# A nanobody against a Peptoniphilus cupin domain protein

A histidine, flanked by a proline and an arginine, marks the site on this cupin domain protein from Peptoniphilus. A loop carrying a lysine and a serine leads up to it, and nearby strands offer a patch of hydrophobic side chains. The binder is a 121-residue nanobody.

Target sequence: MNPLFKGGDVATLKELITYEADTVAKKEIASNAGMKLILMAFDTGEKLSPHRAPANAILTILEGEGKVDYEGDAHELKAGDMIYFEEGGLHSVEAKGKMKMALMLMA

Starting nanobody: EVQLVESGGRLVRTGGSLRLSCAASGDTSSIDVMGWFRQAPGKEREVVAEIILILGLAWHADFVKGRFTISRDNAKNTVYLQMNSLKPEDTAVYYCAALTDPLKQPGQYHWGQGTQVTVSS

The predicted pose of the binder on its target:
């Protein structure tokens, strides 16, 4: 287990990552053999181009809004929303303004 | 403009290994995704593996899982395809591909010229 946290720690996920100008910031905050939890912060207008999911995954919006295309269908997401990706699923992510999200990969 | 140059394709025996390289040059700051495709004679080009560069995360097609691994040089826009346990069915021209920012559509890639991999019995 990644030792970033110890038992009993309480964190607000969106506060663990800060925006970086004109890019997508990322921070892996937990991992083990079966999962990774990665935070991402998108400056206004940033995106992830279409690509295939490396594993089954849950994408959760932590703040702001974004658009996710998944296998040809567009989804508008806001804070509190999640979308599930199957491994190999073709998707893209686009921030509408500044946006933070959590990506959990599950082996 | 993005230019992709593959190298490393050659003749190998069944069960052998081979490492392909793809170096990207030109306007490489716009590259978001790199991948490997292959095309055997008389067949359609098919995706083998891809990696999203900002995350360093890879996906592999089922027909190569456990045998091929895509990876990248952290300091460069260079990707590799490590090919192990090669089979005659892996014989193909292997193409490097890159998807560039901004707003490229799915399936719109820049392509290299390809490198021939031949696996003999």
């Amino acid at each position: 287990m990644n030792p970033l946290f110890k038992g009993g720690d309480v964190a607000t996920l969106k506060e663990l990552i800060t925006y970086e100008a004109d890019t997508v910031a990322k921070k892996e905050i937990a991992s083990n053999a079966g999962m990774k939890l990665i935070l991402m912060a998108f400056d206004t207008g940033e995106k992830l181009s279409p690509h295939r999911a490396p594993a089954n995954a849950i994408l959760t919006i932590l703040e702001g809004e974004g658009k996710v295309d998944y296998e040809g269908d567009a989804h508008e997401l806001k804070a509190g929303d999640m979308i599930y990706f199957e491994e190999g699923g073709l998707h893209s992510v686009e921030a509408k303004g500044k946006m933070k999200m959590a990506l959990m990969l599950m082996a | 403009e993005v230019q992709l140059v593959e190298s490393g394709g050659r003749l190998v025996r069944t069960g052998g290994s081979l490492r392909l390289s793809c170096a990207a040059s030109g306007d490489t700051s716009s590259i978001d995704v790199m991948g490997w495709f292959r095309q055997a004679p008389g067949k359609e080009r098919e995706v083998v593996a891809e990696i999203i560069l900002i995350l360093g995360l890879a996906w592999h097609a089922d027909f190569v899982k456990g045998r091929f691994t895509i990876s990248r040089d952290n300091a460069k826009n260079t990707v590799y395809l490590q090919m192990n346990s090669l089979k005659p069915e892996d014989t193909a021209v292997y193409y490097c591909a890159a998807l560039t920012d901004p707003l490229k559509q799915p399936g719109q890639y820049h392509w290299g010229q390809g490198t021939q991999v031949t696996v003999s019995s």

Every structure and outcome here is a computed view of the interface, and none is a laboratory measurement. Residues are numbered sequentially along each chain, without an antibody numbering scheme. Each variant is made from the template, the best design so far, and compared with it.

At the start, binder Val33, Glu50 and Ile52 surround target His51. The nanobody's CDR1 loop meets target Ser49, CDR2 spreads over the strands, and CDR3 lies by target Lys47 and Pro50.

## CDR1 and CDR2, from the target's serine to its strands

Note on D32W+K104R+P106G: predicted binding goes down sharply. In the template, binder Asp32 hydrogen-bonds to target Ser49, while binder Lys104 has no steady partner and Pro106 only grazes the target. The variant has no reliable placement. Trading a small hydrogen-bond acceptor for a bulky indole is a plausible cause, though the mutations are not separated here.

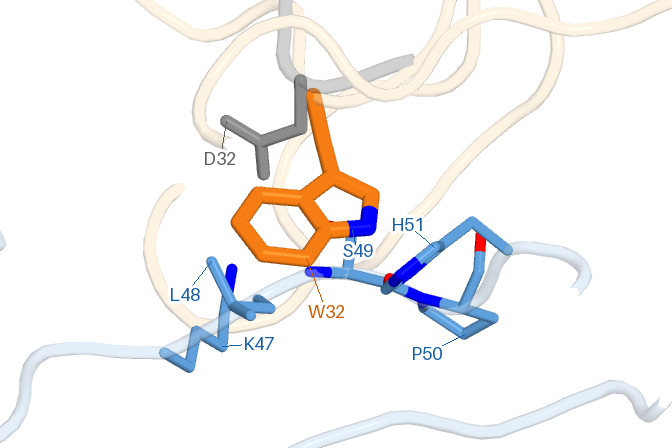
D32W laid onto the template's pose near target Lys47, Ser49 and His51, with the old side chain gray, the new one orange and target residues blue. Each close-up shows one of several predicted models, with close polar atoms joined by dashes; the description keeps to bonds found in a majority of the models.

If the binder takes on D32A+I54Y+L55H, its engagement with the target is expected to be severely impaired. Binder Ile54 normally rests on target Val24 and hydrogen-bonds through its backbone to target Lys26, while binder Leu55 covers target Ile38 and Met40. Both aliphatic side chains become more polar rings, and Ala32 cannot make the aspartate's hydrogen bond. No dependable complex emerges to show which matters most.

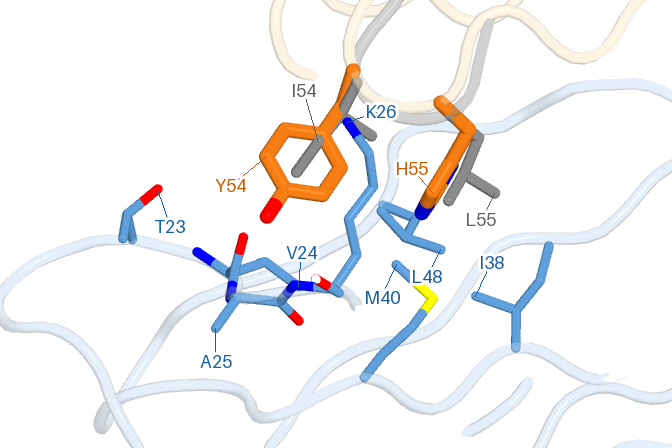
I54Y and L55H laid onto the template's pose, near target Val24, Lys26, Ile38 and Met40.

If L55W+W59D+P106W is tested, it is predicted to come out far behind the template. Binder Trp59 lies against target Arg52 and Gly88, a broad contact that aspartate cannot reproduce, even with a charge that complements arginine. Binder positions 55 and 106 also gain considerable bulk. The binding mode becomes uncertain, and either lost packing or crowding could be responsible.

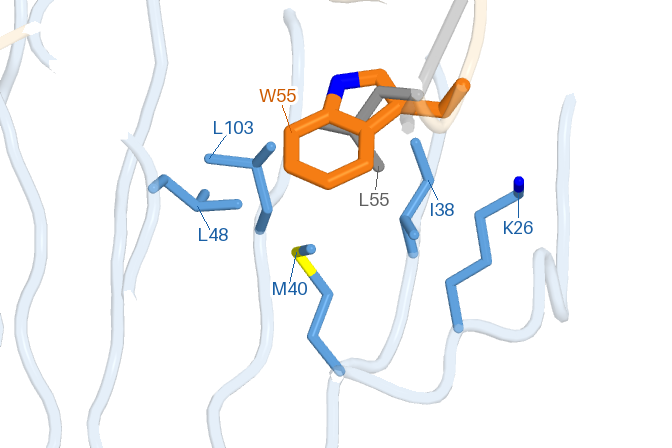
L55W laid onto the template's pose, among target Ile38, Met40, Leu48 and Leu103.

With D32Y+L57Y+W59T applied, modelled binding is greatly reduced. The binder gives up the aspartate at target Ser49 and the indole at target Arg52, and its Leu57, which touches target Pro54, becomes a phenol. The variant finds no convincing fit, so it says little about tyrosine at position 57 alone.

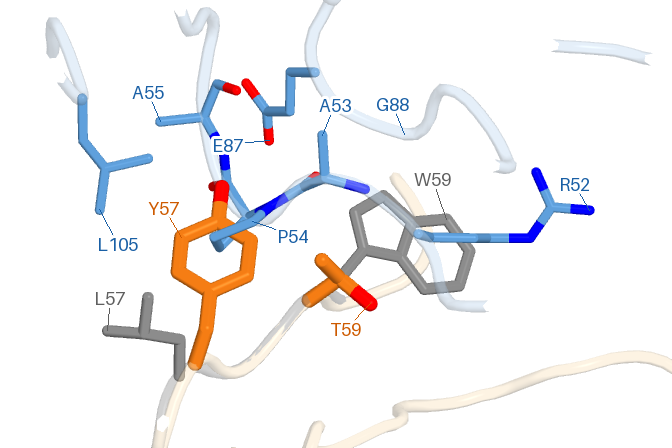
L57Y and W59T laid onto the template's pose, near target Arg52, Pro54, Gly88 and Leu105.

The I54F change seems to hurt predicted binding badly. This mutation alone leaves the nanobody without a trustworthy position. A rigid ring may not fit where the branched isoleucine meets target Val24, and could disturb the backbone hydrogen bond to target Lys26.

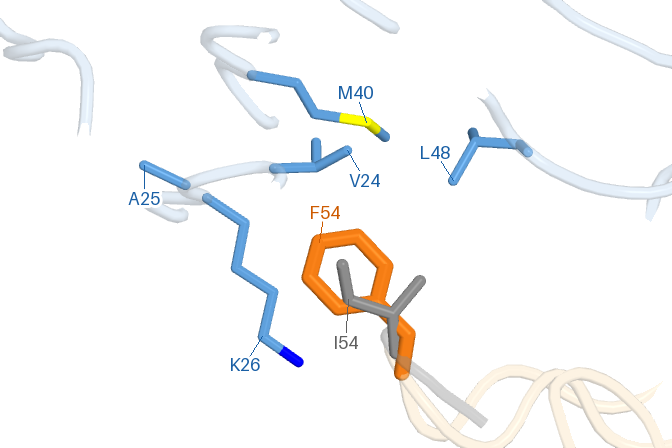
I54F beside target Val24, Lys26, Met40 and Leu48.

Note on I54W: predicted binding goes down. Binder Trp54 reaches target Lys26, Ile38 and Met40, but the nanobody shifts, and the contact with target Val24 and the backbone hydrogen bond disappear. Binder Asp32 leaves target Ser49 for a salt bridge with target Lys26, and binder Leu55 comes off target Met40. Fresh packing by binder Ile52 and Leu57 does not compensate. The ring apparently finds room only at the expense of the original arrangement.

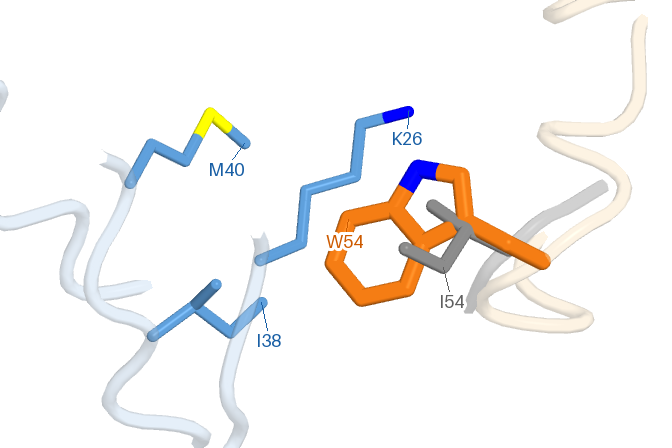
I54W against target Lys26, Ile38 and Met40, with the old binder laid onto the new pose.

If the binder takes on D32A, its computed engagement is severely impaired. Alanine removes the carboxylate that hydrogen-bonds to target Ser49, and no reliable complex remains. That polar contact appears to help locate the nanobody, and its loss could be enough to explain the earlier variants that replace Asp32. The starting design remains the template.

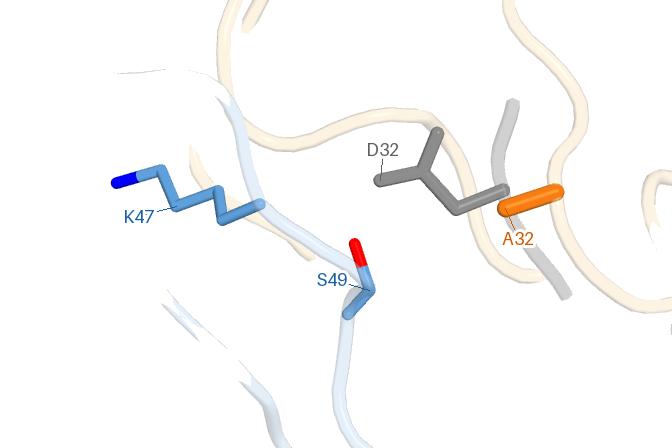
D32A next to target Lys47 and Ser49.

## Around the target's prolines and hydrophobic patch

If L57F+L103R+G107P is tested, it is expected to come out ahead of the template. Binder Phe57 keeps the leucine's contact with target Pro54 and extends to target Ile38, Leu103 and Leu105, a nonpolar surface well suited to a phenyl ring. Binder Pro107 settles against target Pro50, where glycine had no lasting contact. Binder Arg103 gives up the leucine's packing on target Lys47 and finds no steady partner. The added hydrophobic contact plausibly explains the gain, though no single mutation can be credited. All three carry forward in the new template.

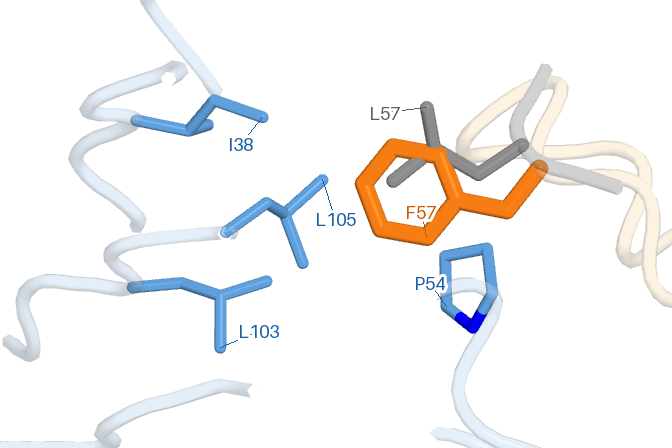
L57F among target Ile38, Pro54, Leu103 and Leu105.

With F57L+A58I+W59R applied, predicted binding is greatly reduced. The variant removes the phenyl ring, enlarges binder Ala58, which only brushes target Pro54, and replaces the indole beside target Arg52 with a like charge. Its placement is unresolved. Since the starting design docks with Leu57, that reversal is unlikely to be the whole explanation.

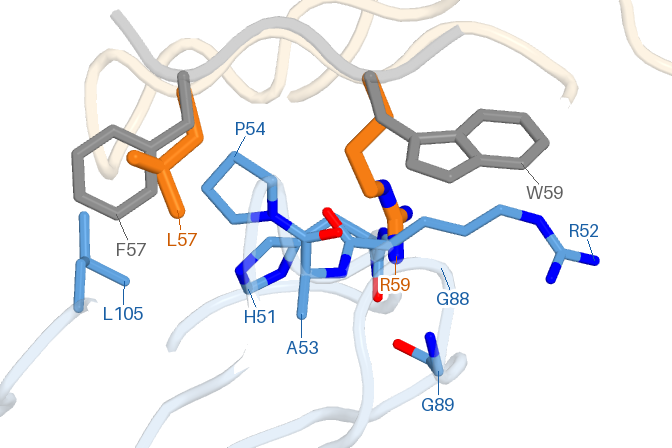
F57L and W59R laid onto the template's pose, near target Arg52, Pro54, Gly88 and Leu105.

The L55N+A58K+P107E change seems to do heavy damage to modelled binding. Binder Leu55 on target Met40 and binder Pro107 on target Pro50 both give way to polar side chains, and position 58 acquires a long, charged one. No credible fit results. Burying such groups against nonpolar surfaces costs hydration, which may contribute.

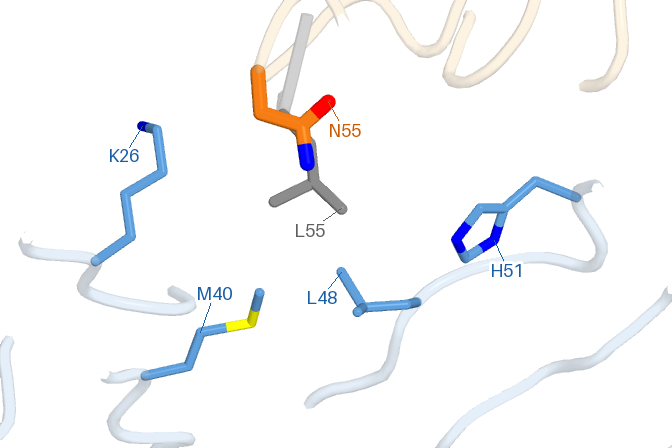
L55N laid onto the template's pose, near target Lys26, Met40, Leu48 and His51.

## Target His51 and the loop before it

Note on I52N: computed binding goes down. Binder Asn52 still touches target His51, as isoleucine did, and binder Leu55 even gains contact with target Leu48 and His51. The contacts do not explain the decline.

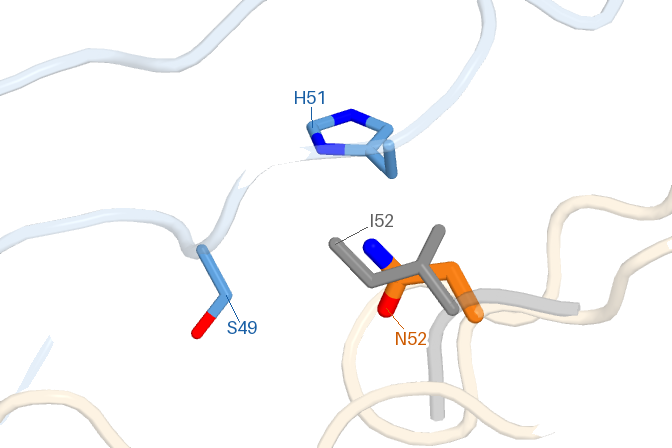
I52N beside target Ser49 and His51.

If the binder takes on D32E+I52S+I54L, its engagement is predicted to be impaired. Binder Glu32 keeps the hydrogen bond to target Ser49 and also reaches that residue's backbone, while binder Leu54 retains the backbone bond to target Lys26. The short Ser52 loses hold of target His51, although binder Leu55 now touches it. That loss at position 52 is the most visible candidate for the decline, but it is not isolated.

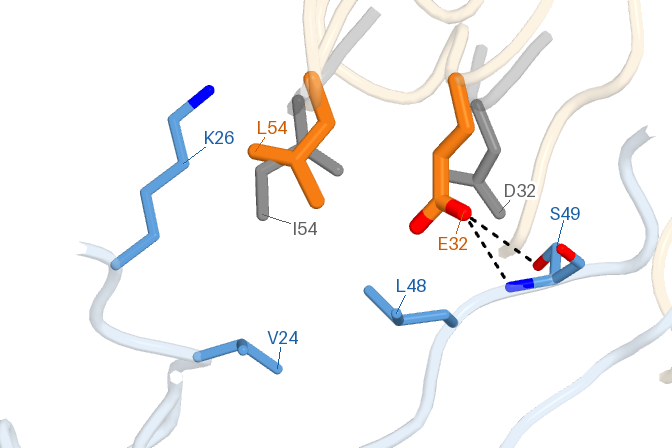
I54L and D32E with target Val24, Lys26, Leu48 and Ser49.

If D32Y+V33L+I54L is tested, it is expected to fall far behind the template. Binder Val33, only lightly touching target Pro50 and His51 in this template, grows larger, and the carboxylate facing target Ser49 is gone. The nanobody has no well-defined position. Leu54 allows docking in the preceding variant, so suspicion falls on the CDR1 mutations, in keeping with D32A.

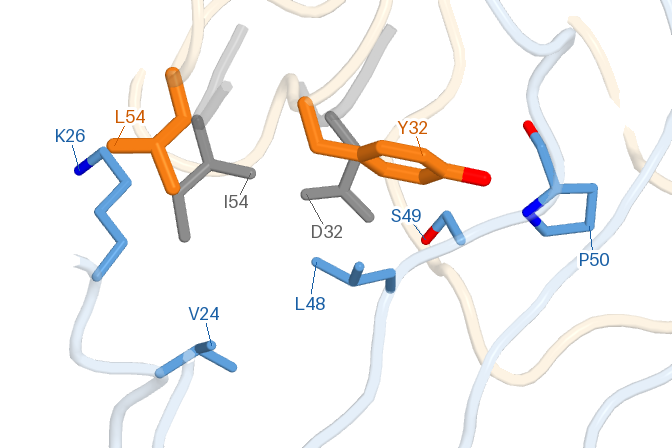
I54L and D32Y laid onto the template's pose, near target Val24, Lys26, Ser49 and Pro50.

With M34V+L99I+D101N applied, predicted binding is enhanced. Binder Asn101 exchanges the aspartate's salt bridge with target Lys47 for hydrogen bonds to that lysine's side chain and backbone. An amide can both donate and accept, which may suit an exposed loop. Binder Ile99 keeps target Pro50 and adds target Ser49, while binder Val34, like the methionine, has no steady target contact.

Elsewhere, binder Asp32 gains a hydrogen bond to the backbone of target Ser49, binder Val33 closes on target His51, and the backbone of binder Pro102 bonds to target Lys47. The loop appears better seated, though each mutation's share is unknown. This variant becomes the template.

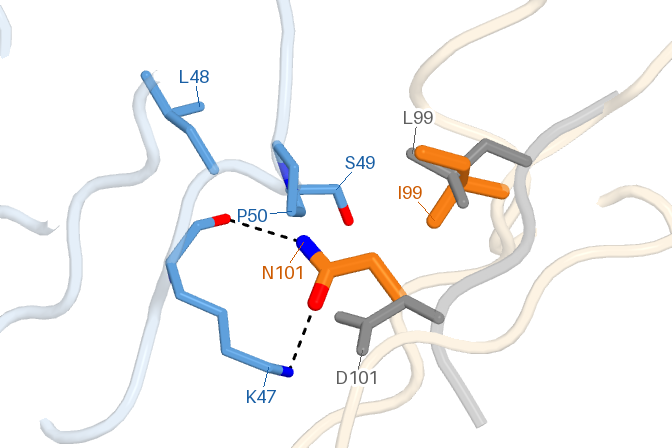
D101N and L99I along target Lys47, Leu48, Ser49 and Pro50.

## The CDR2 face and its neighbours

The E50Q+I52Q+I54Q change seems to do next to nothing to predicted binding. Binder Gln50 preserves the hydrogen bond to the backbone of target Arg52 and also touches target His51, suggesting that the charge is dispensable. Binder Gln52 keeps target His51 but loses target Leu48. Binder Gln54 only skims the surface, without the backbone bond to target Lys26. Meanwhile, binder Leu55 meets that lysine, and binder Asp62 no longer sits close to the like-charged target Glu87. Gains and losses may cancel, and the template is kept.

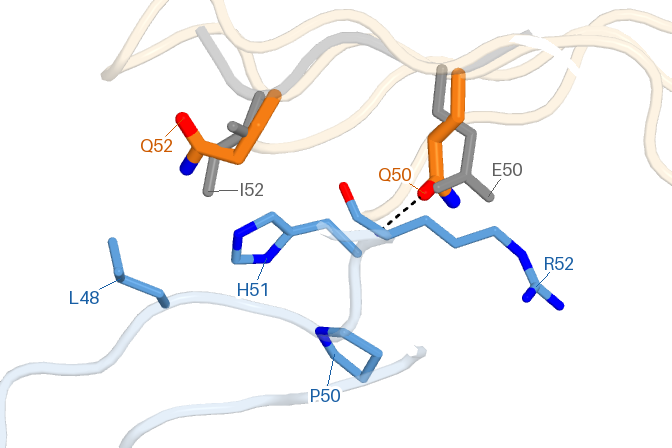
E50Q and I52Q near target Leu48, Pro50, His51 and Arg52.

Note on A58P: predicted binding goes up. Proline, like alanine, only brushes target Pro54, and the differences appear in its neighbours. Binder Ile54 gains target Met40, binder Leu55 takes over target Leu103 from binder Phe57, and Phe57 reaches target Lys36. Proline restricts the backbone, so it may hold CDR2 in a shape that better fits the strands. The mutation joins the template.

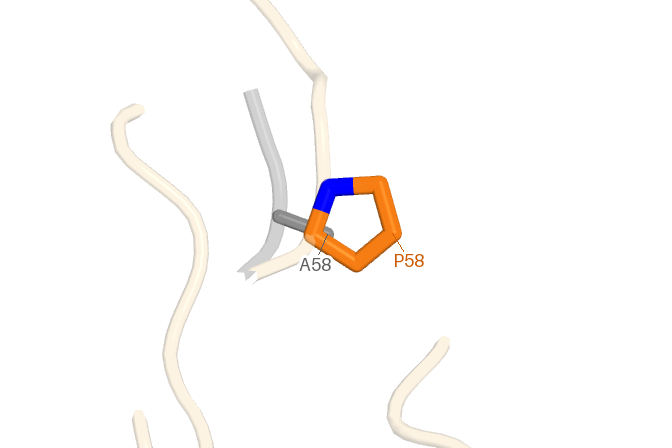
A58P in the binder, with no target residue close enough to be drawn.

If the binder takes on D32L+L55V+N101Y, its engagement is expected to be severely impaired. Binder Leu32 cannot reproduce the aspartate's hydrogen bonds to target Ser49. Binder Val55 has less reach toward target Met40 and Leu103, and binder Tyr101 replaces the amide that holds target Lys47. No dependable complex forms in the prediction, and the loss of Asp32 might suffice to explain it. The template stands.

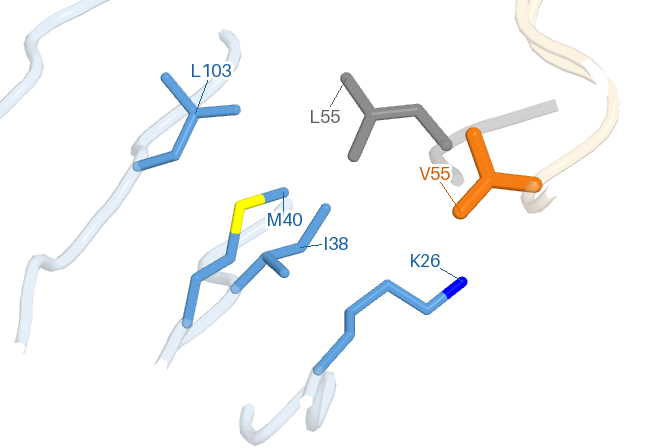
L55V laid onto the template's pose, near target Lys26, Ile38, Met40 and Leu103.

## The whole interface

The best design carries M34V+L57F+A58P+L99I+D101N+L103R+G107P. It is predicted to bind far better than the start, with a confidently modelled interface.

Final nanobody: EVQLVESGGRLVRTGGSLRLSCAASGDTSSIDVVGWFRQAPGKEREVVAEIILILGFPWHADFVKGRFTISRDNAKNTVYLQMNSLKPEDTAVYYCAAITNPRKQPPQYHWGQGTQVTVSS

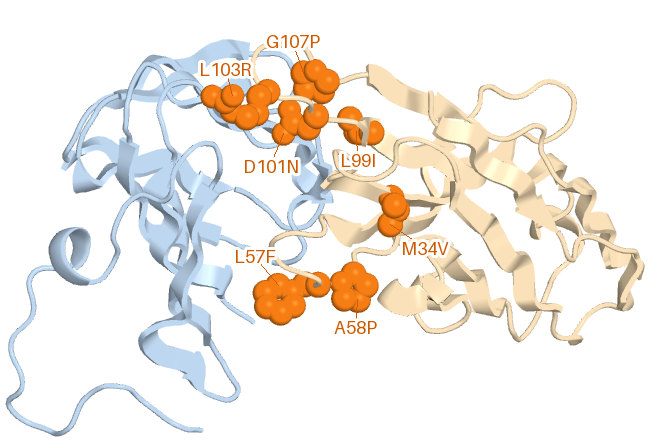
The final complex, with the target pale blue, the binder pale orange and the side chains that differ from the start as orange spheres.

Along the target's loop, the predictions favor well-placed hydrogen bonds. Binder position 32 suits a carboxylate facing target Ser49: glutamate preserves the contact, whereas every variant with alanine, leucine or an aromatic there fares far worse. Binder Asn101 at target Lys47, with Ile99 and Pro107 packing nearby, is also favored, although each arrives alongside other mutations. In the final complex, binder Arg103 forms salt bridges with target Asp22 and Glu46, and binder Lys65 keeps its pairing with target Glu87.

Around target His51, the predictions favor a hydrogen-bonding glutamate or glutamine at binder position 50 and isoleucine at 52. Glutamine at 52 is tolerated in combination, while variants with asparagine or serine fall behind.

Across the strands, they favor aliphatic Ile54 and Leu55 on the binder, Phe57 on the patch around target Ile38 and Leu105, and a constraining Pro58. Binder Trp59 over target Arg52 looks worth keeping, though it is never changed alone. The clearest things to avoid are removing the acid at position 32 and placing an aromatic ring at 54. Replacing Leu55 or Trp59 also looks risky, since every variant that does so suffers a large predicted loss.